Substitutions in a minibinder for a Mor transcription activator domain

The target is a Mor transcription activator domain-containing protein from Lactobacillaceae.

Target sequence: MDKEEIDIEALHSFYKELQNLIGLESMLKVHDHYKGSQLVIPSHLYDRKIAATKIIEQYNGRNSRELARKYGYSQKWVSDNLRKAREKGTPVADCKK

Starting binder, 94 residues: GPLKPGDKVVTVTADAKANIDMNAAADANVNKAAAKDTVRRIIRERAEDPDTEDEHYTFTFIFDKNGNPISARVIIRDKDGDVEEEAVIIFLPQ

The two are predicted to dock like this:
């Protein structure tokens, strides 16, 4: 595809905004791959289930606040996942003060 | 993007069994079938995880002046009302 033939002023507004953000070449890949479909864009950068696994693995008894910030979830969400893991018999560090 | 003249905003709620409540939007000339299909698809995909069985969904759809969906925002809450997930759905033009 000849990028010099793209009329940026004529772009659909979504693709014009996307081009401004990620560049023309990358925008064209999105158009070619996804045109006419629906994109679901979650607010969380990290997958909820994978993040839950990672916080259970990385919890040391006192770093729940840090894990919440790292993965972009609430402290309540972190505490809930630690509790659910304990209920299922997964080894989880005891809460420390 | 910002709302344009003629755009219509419709709120749709649903539970994890895809019991959809959209009747509040009955006065709009919008493609309700497209909205319901999107809602059902998202719920069905998420329902593959059994931990989601008690979740509640709030969709806010934006339709253009011709009744075609442009975008939607979904907020998914657990049984206690806490937000589990948010997402934006973009309906890409052909």
């Amino acid at each position: 595809m000849d990028k010099e033939e793209i009329d940026i002023e004529a772009l659909h507004s979504f693709y014009k905004e996307l081009q401004n953000l990620i560049g023309l070449e990358s925008m064209l890949k999105v158009h070619d791959h996804y045109k006419g479909s629906q994109l679901v864009i979650p607010s969380h950068l990290y997958d909820r289930k994978i993040a839950a696994t990672k916080i259970i693995e990385q919890y040391n008894g006192r770093n729940s606040r840090e894990l919440a910030r790292k993965y972009g979830y609430s402290q309540k969400w972190v505490s809930d996942n630690l509790r659910k893991a304990r209920e299922k018999g997964t080894p989880v560090a005891d809460c420390k003060k | 993007g910002p709302l344009k003249p003629g755009d219509k905003v419709v709120t749709v709620t649903a539970d994890a069994k895809a019991n959809i409540d959209m009747n509040a939007a009955a006065d709009a000339n919008v493609n309700k079938a497209a909205a319901k299909d999107t809602v059902r698809r998202i719920i069905r995909e998420r329902a593959e995880d059994p931990d989601t069985e008690d979740e509640h969904y709030t969709f806010t759809f934006i339709f253009d002046k011709n009744g075609n969906p442009i975008s939607a925002r979904v907020i998914i809450r657990d049984k206690d009302g806490d937000v589990e997930e948010e997402a934006v759905i973009i309906f890409l033009p052909q």

All structures and outcomes here are model-based predictions, and none has been tested experimentally.

Q: Do E86Y, in the binder's fifth strand, and Q94V, at its C-terminus, together improve predicted recognition of the target?

A: No, predicted recognition worsens sharply. In the starting design, Glu86 pairs its backbone with target Ser43, and Gln94 rests against target Gly36. The variant cannot be placed reliably on the target, so neither substitution can be singled out. The starting sequence remains the working design.

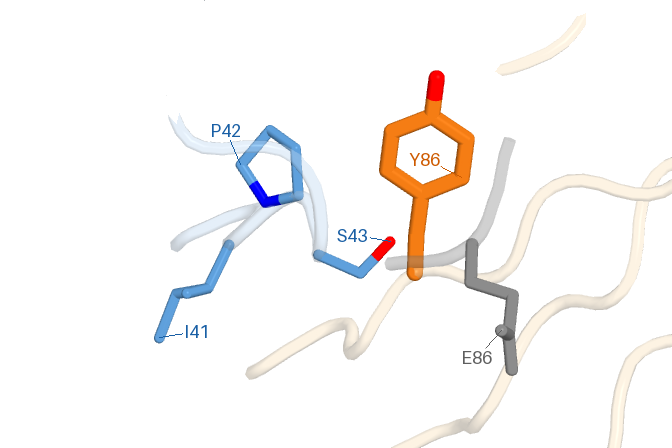
E86Y, laid onto the earlier design's pose near target Ile41, Pro42 and Ser43, with the old side chain gray, the new one orange and target residues blue. Each close-up shows one of several predicted models, with close polar atoms joined by dashes; the text counts only contacts that most of the models share.

Q: Can you tell me if D49V, in a loop, and L92N, in the fifth strand, compromise predicted binding?

A: Yes, severely, and both are dropped. Val49 gives up Asp49's salt bridge to target Lys49. Leu92 nestles against target Phe14, Tyr34 and Leu39 and pairs with the Ser37 backbone, whereas Asn92 only grazes the surface. Binder Pro93 also loses its backbone hydrogen bond to target Gly36, though Ile89 gains contact with target Gln38. A polar amide seems ill suited to that hydrophobic patch, but either substitution could contribute.

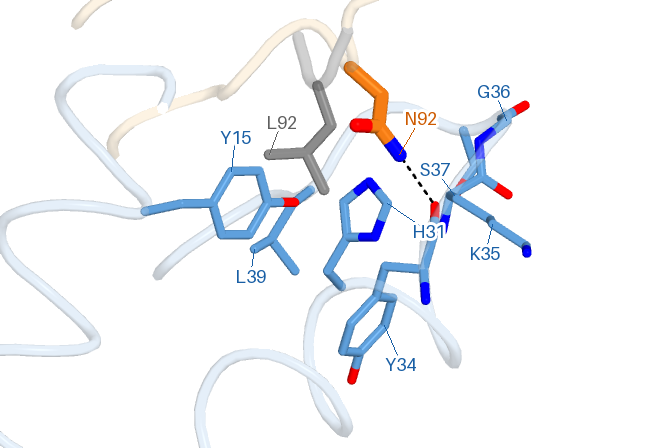
L92N beside target Tyr15, Tyr34, Gly36, Ser37 and Leu39.

Q: Quick sanity check on I90F, in the fifth strand: predicted gain, loss, or wash?

A: Gain. Phe90 keeps the isoleucine's contact with target Phe14 and its backbone hydrogen bond to Leu39, and also reaches target Ile41. Next door, binder Ile89 now leans on target Val40. The larger ring probably covers this nonpolar surface more fully. I90F enters the working design.

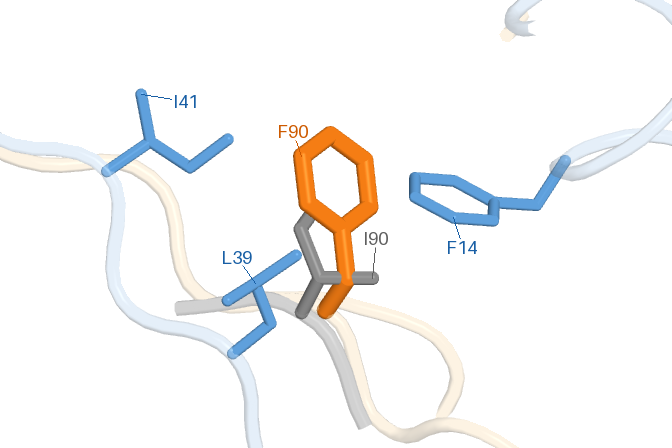
I90F with target Phe14, Leu39 and Ile41.

Q: How does R41K, in the first helix, affect the predicted thermodynamic favourability of binding?

A: It is essentially unaffected. Binder Arg41 hydrogen-bonds to target Gln38, while lysine keeps the positive charge but only brushes that residue. The hydrogen bond apparently contributes little. The working design keeps arginine.

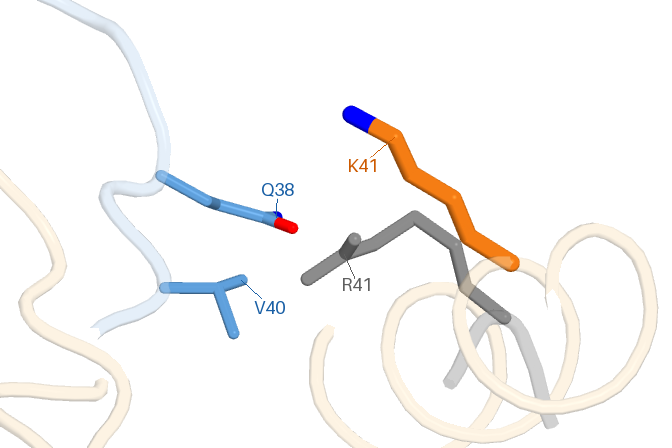
R41K near target Gln38 and Val40.

Q: Do R41D in the first helix and F90I in the fifth strand improve predicted recognition?

A: No, it worsens, and neither is kept. Asp41 loses the hydrogen bond to target Gln38, and Ile90 no longer reaches target Ile41, although binder Pro93 picks up target Tyr15. Undoing the helpful I90F could explain the decline, so the cost of reversing the charge at binder position 41 remains unknown.

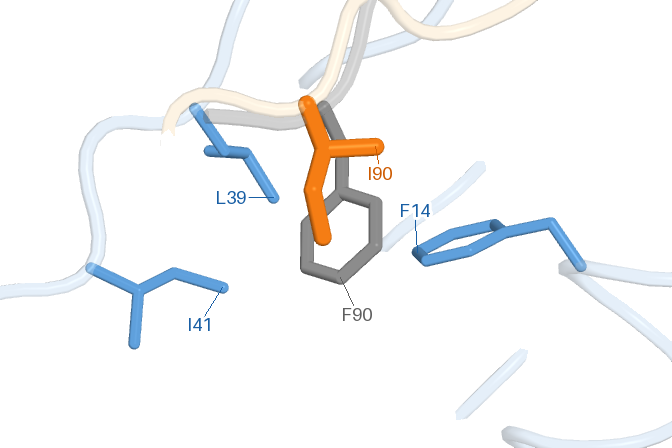
F90I with target Phe14, Leu39 and Ile41.

Q: Does E84D, in the fifth strand, compromise binding in the model?

A: No, predicted binding is intact. Binder Glu84 forms a salt bridge with target Arg48. The shorter aspartate preserves it, lies against that arginine and adds a hydrogen bond involving the backbone. Either acid seems to suit this positive neighbour, and the added contacts bring no clear benefit. Glu84 stays.

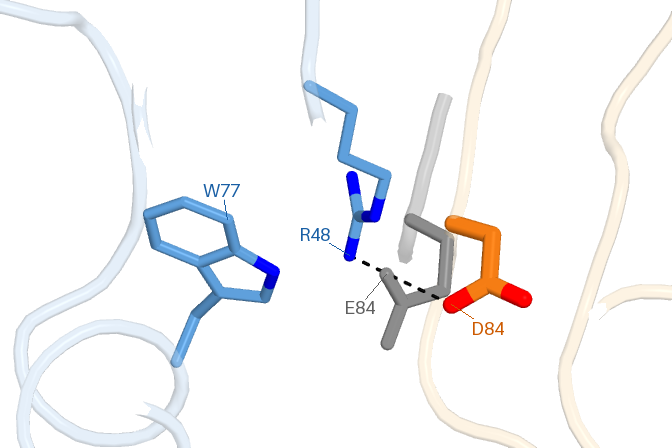
E84D near target Arg48 and Trp77.

Q: Is L92W, in the fifth strand, a predicted gain, loss, or wash?

A: A large loss. Trp92 retains the leucine's contacts with target Phe14, Tyr34 and Leu39 and extends to Tyr15, Leu18, Val30 and Ser37. Its backbone still pairs with target Ser37, but the working design's bond from this position to Gly36 disappears. The bulky indole may fit only by disturbing the strand pairing, so touching more residues need not mean fitting better. Leu92 is retained.

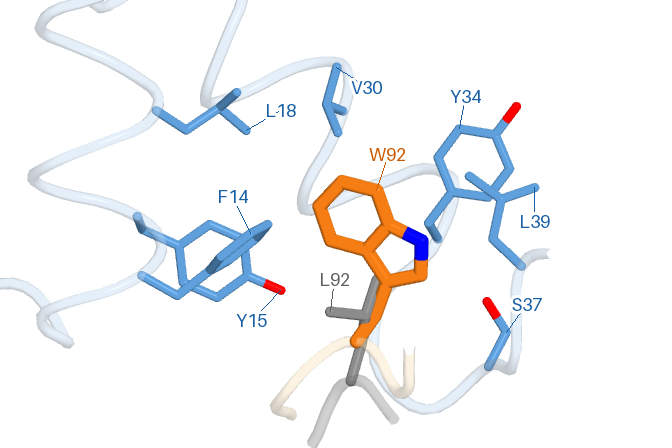
L92W among target Phe14, Tyr15, Leu18, Val30, Tyr34, Ser37 and Leu39.

Q: What does the loop substitution D51N do to the computed favourability of binding?

A: Next to nothing. Neither Asp51 nor Asn51 makes a lasting contact with the target, so removing the charge has no evident interaction to disturb. The working design is unchanged.

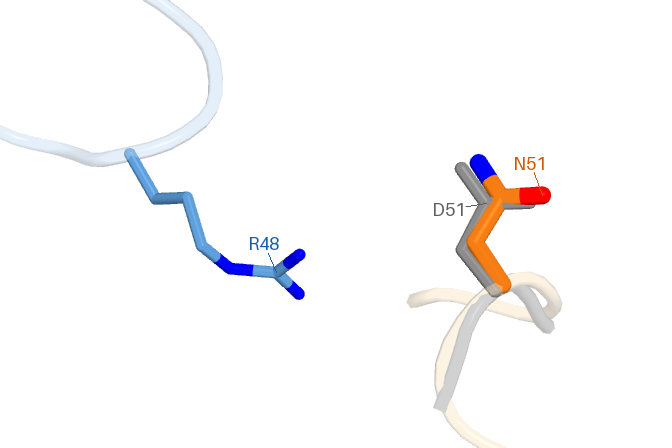
D51N near target Arg48.

Q: Does D51Q, in the same loop, confer improved recognition in the model?

A: No; predicted recognition is about the same. The longer glutamine skims target Arg48, Asn81, Lys84 and Lys88, where aspartate has no persistent partner. Such glancing contacts appear too slight to matter, and Asp51 stays.

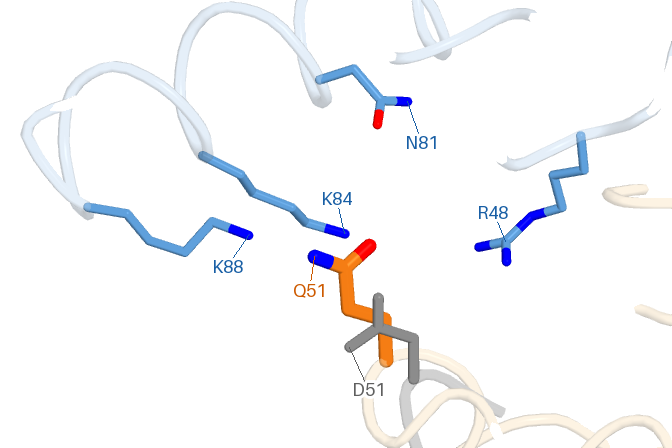
D51Q near target Arg48, Asn81, Lys84 and Lys88.

Q: Can you tell me whether L92H, in the fifth strand, compromises predicted binding?

A: Yes, badly. His92 lies against target Lys35, abandoning the leucine's hydrophobic partners Phe14, Tyr34 and Leu39 and its backbone bonds to target Gly36 and Ser37. Binder Pro93 loses its bond to Gly36 too. Taken with asparagine and tryptophan, this suggests that the site needs a side chain both nonpolar and moderate in size. Leucine remains.

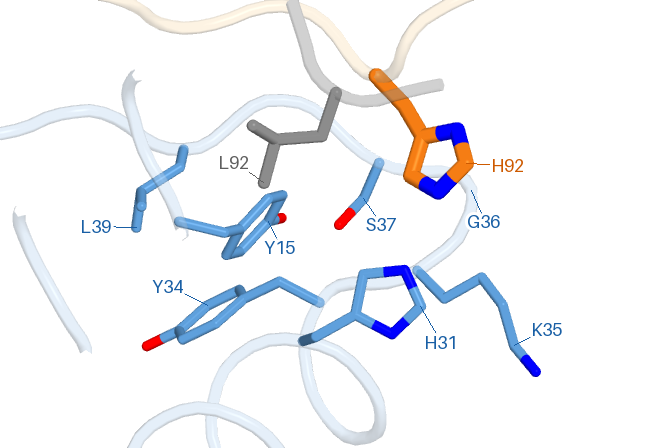
L92H beside target Tyr34, Lys35, Gly36, Ser37 and Leu39.

Q: Quick check on F91S in the fifth strand plus P93Q just beyond it: predicted gain, loss, or wash?

A: A heavy loss, and both are discarded. In the working design, Phe91 lies against target Gln38, while Pro93 touches target His12 and bonds to the Gly36 backbone. The variant has no dependable binding position. Losing the aromatic surface, the proline's rigidity or both may loosen this end of the strand.

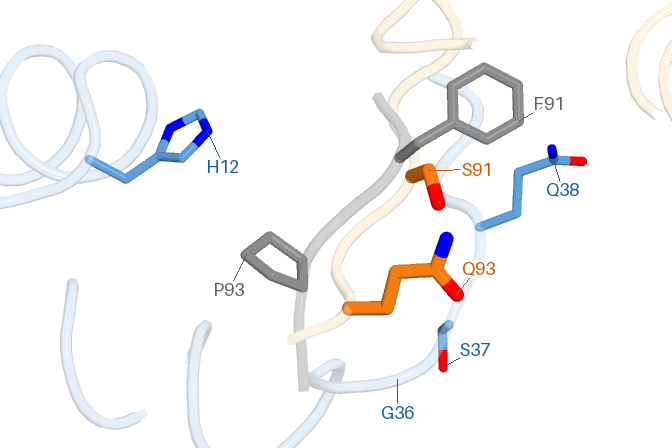
P93Q and F91S near target His12, Gly36, Ser37 and Gln38.

Q: How is the predicted favourability of binding affected by E85S and E86I, neighbours in the fifth strand?

A: It goes up. Ser85, like the glutamate before it, makes only light contact around target Ser43 and His44, and Ile86 keeps the backbone hydrogen bonds to Ser43. Elsewhere, binder Asp51 gains a salt bridge to target Lys84. The local contacts hardly explain the improvement; removing adjacent negative charges may help the strand settle. Both substitutions join the working design, and the credit cannot be divided.

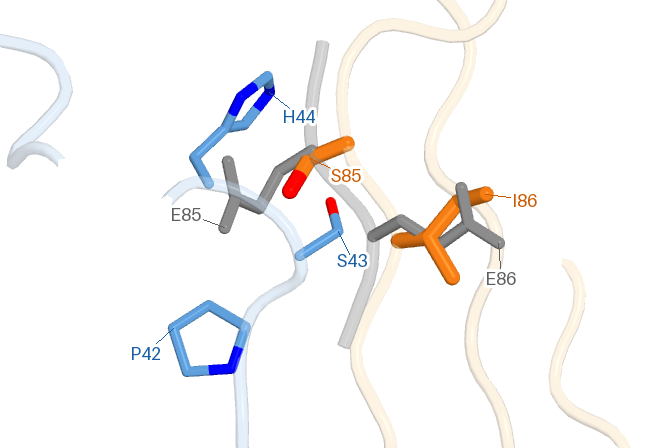
E86I and E85S alongside target Pro42, Ser43 and His44.

Q: Does S85Y, in the fifth strand, improve predicted recognition of the target?

A: No, it worsens. Tyr85 settles against target Pro42, and binder Ile86 against target Ser43. However, binder Asp51 loses its salt bridge to target Lys84, and binder Glu84 loses a backbone hydrogen bond with target His44. Accommodating the ring may shift this part of the binder at the expense of those polar contacts. Ser85 stays.

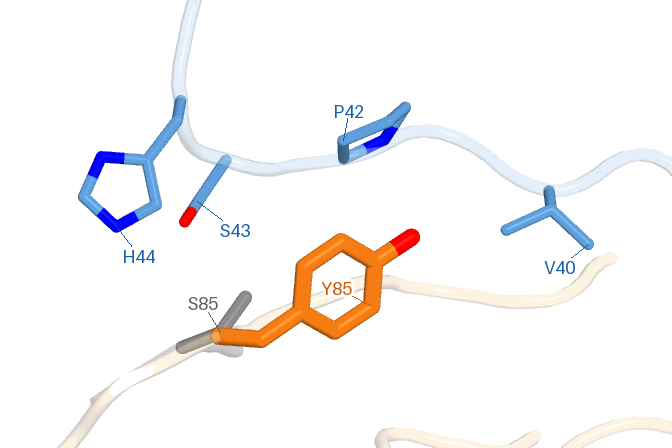
S85Y near target Val40, Pro42, Ser43 and His44.

Q: Is predicted binding compromised by F90V, in the fifth strand?

A: Yes, it is weaker in the model. Val90 still touches target Phe14 and pairs with the Leu39 backbone but, like isoleucine, falls short of target Ile41. Both smaller side chains support the inference that spanning Phe14 and Ile41 is what makes phenylalanine useful. Phe90 is kept.

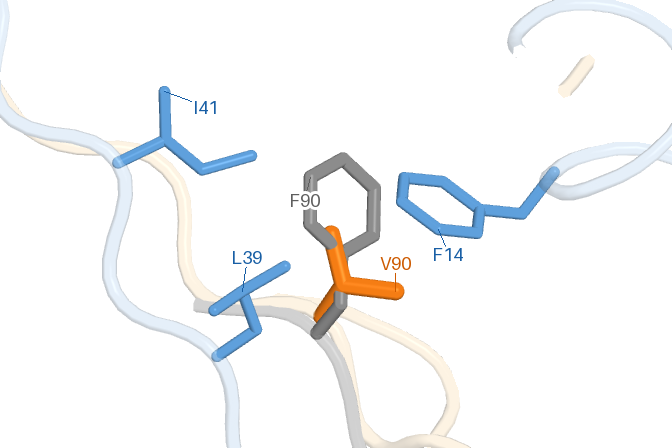
F90V with target Phe14, Leu39 and Ile41.

Q: Gain, loss, or wash: what is predicted for K32E, in the first helix?

A: A wash. Neither Lys32 nor Glu32 engages the target consistently, which probably explains why even a charge reversal passes unnoticed. The working design keeps lysine.

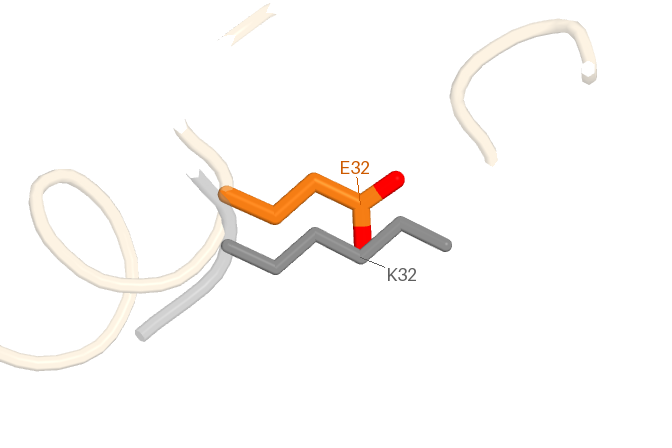
K32E, with no target residue close enough to be drawn.

Q: How does the computed favourability of binding respond to I86W, in the fifth strand?

A: It goes up. Trp86 preserves the backbone hydrogen bonds to target Ser43 and also rests against that residue, while binder Ser85 gains a hydrogen bond to it. The broad indole may cover and steady this end of the paired strands. I86W is carried forward. Since an aromatic fits here, the earlier result for E86Y with Q94V cannot simply be blamed on ring size.

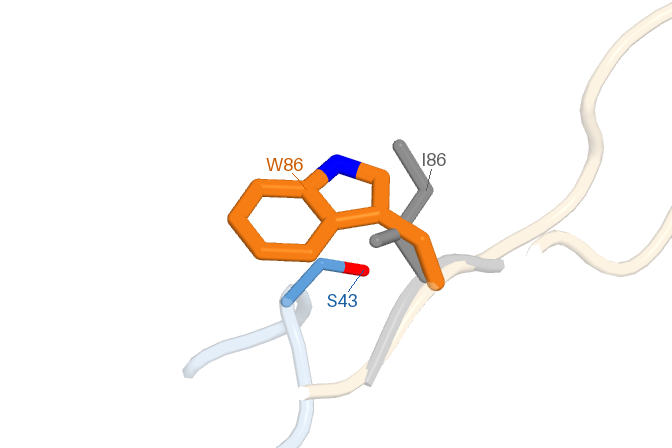
I86W beside target Ser43.

Q: Does S85E, in the fifth strand, confer better predicted recognition?

A: No, it becomes far worse. Ser85 hydrogen-bonds to target Ser43, but with Glu85 the model finds no trustworthy arrangement of the complex, leaving no contacts to explain the drop. Glutamate occupies this position in the starting design, which does dock, so its effect seems to depend on context, perhaps on the neighbouring Trp86. Serine is retained.

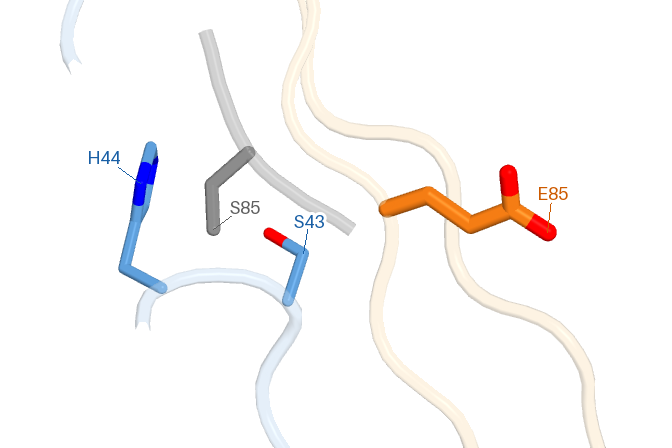
S85E, laid onto the earlier design's pose near target Ser43 and His44.

Q: Can you tell me if D51S in the loop and E84D in the fifth strand compromise predicted binding?

A: No, it is essentially intact. Ser51 trades the salt bridge with target Lys84 for a hydrogen bond to target Arg48. Asp84 keeps the backbone hydrogen bond with target His44 but exchanges the glutamate's hydrogen bond and packing with target Trp77 for a salt bridge to Arg48. Binder Glu55 also pairs with that arginine, while Ser85 loses its bond to target Ser43. These exchanges seem to balance, and neither substitution is adopted.

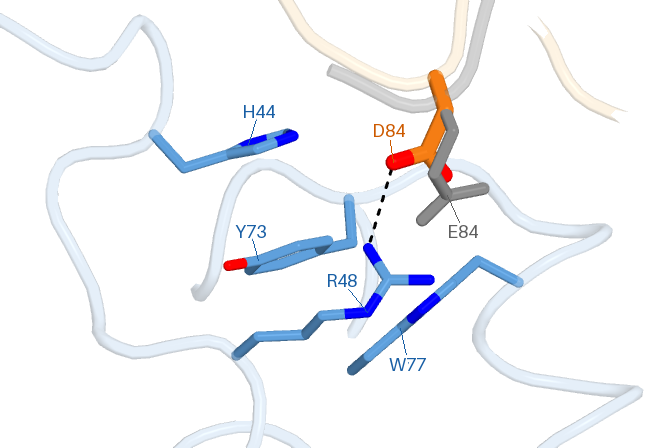
E84D near target His44, Arg48, Tyr73 and Trp77.

The best design overall carries E85S, E86W and I90F relative to the start. It is predicted to bind far better than the starting design, with a confidently modelled interface.

Final sequence: GPLKPGDKVVTVTADAKANIDMNAAADANVNKAAAKDTVRRIIRERAEDPDTEDEHYTFTFIFDKNGNPISARVIIRDKDGDVESWAVIFFLPQ

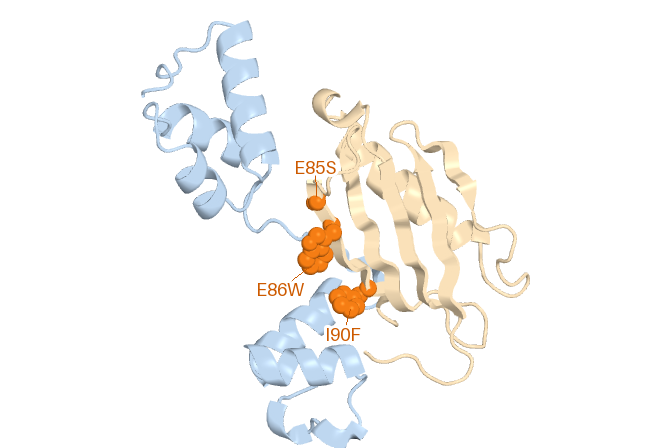
The whole final complex, with the target pale blue, the binder pale orange and side chains that differ from the start shown as orange spheres.

The predictions favour a binder that lays a strand along target Gly36 to Ser43, with backbone hydrogen bonds from binder positions 86, 88, 90, 92 and 93. Along that strand they favour leucine at 92 against target Phe14, Tyr34 and Leu39, phenylalanine at 90 bridging target Phe14 and Ile41, tryptophan at 86 beside target Ser43, and a small polar serine at 85. Phe91 and Pro93 are worth preserving, although they are only tested together.

Around this core, binder acids meet the target's Arg48, Lys76 and Lys84, but individual polar contacts look negotiable. Binder position 84 accepts either acid, 51 accepts several polar residues, 41 accepts lysine and 32 tolerates charge reversal. The predictions argue against polar or oversized side chains at 92, smaller branched ones at 90, and tyrosine or glutamate at 85 in the backgrounds tried. Above all, they favour side chains that fill the target's hydrophobic surface while leaving the strand pairing undisturbed.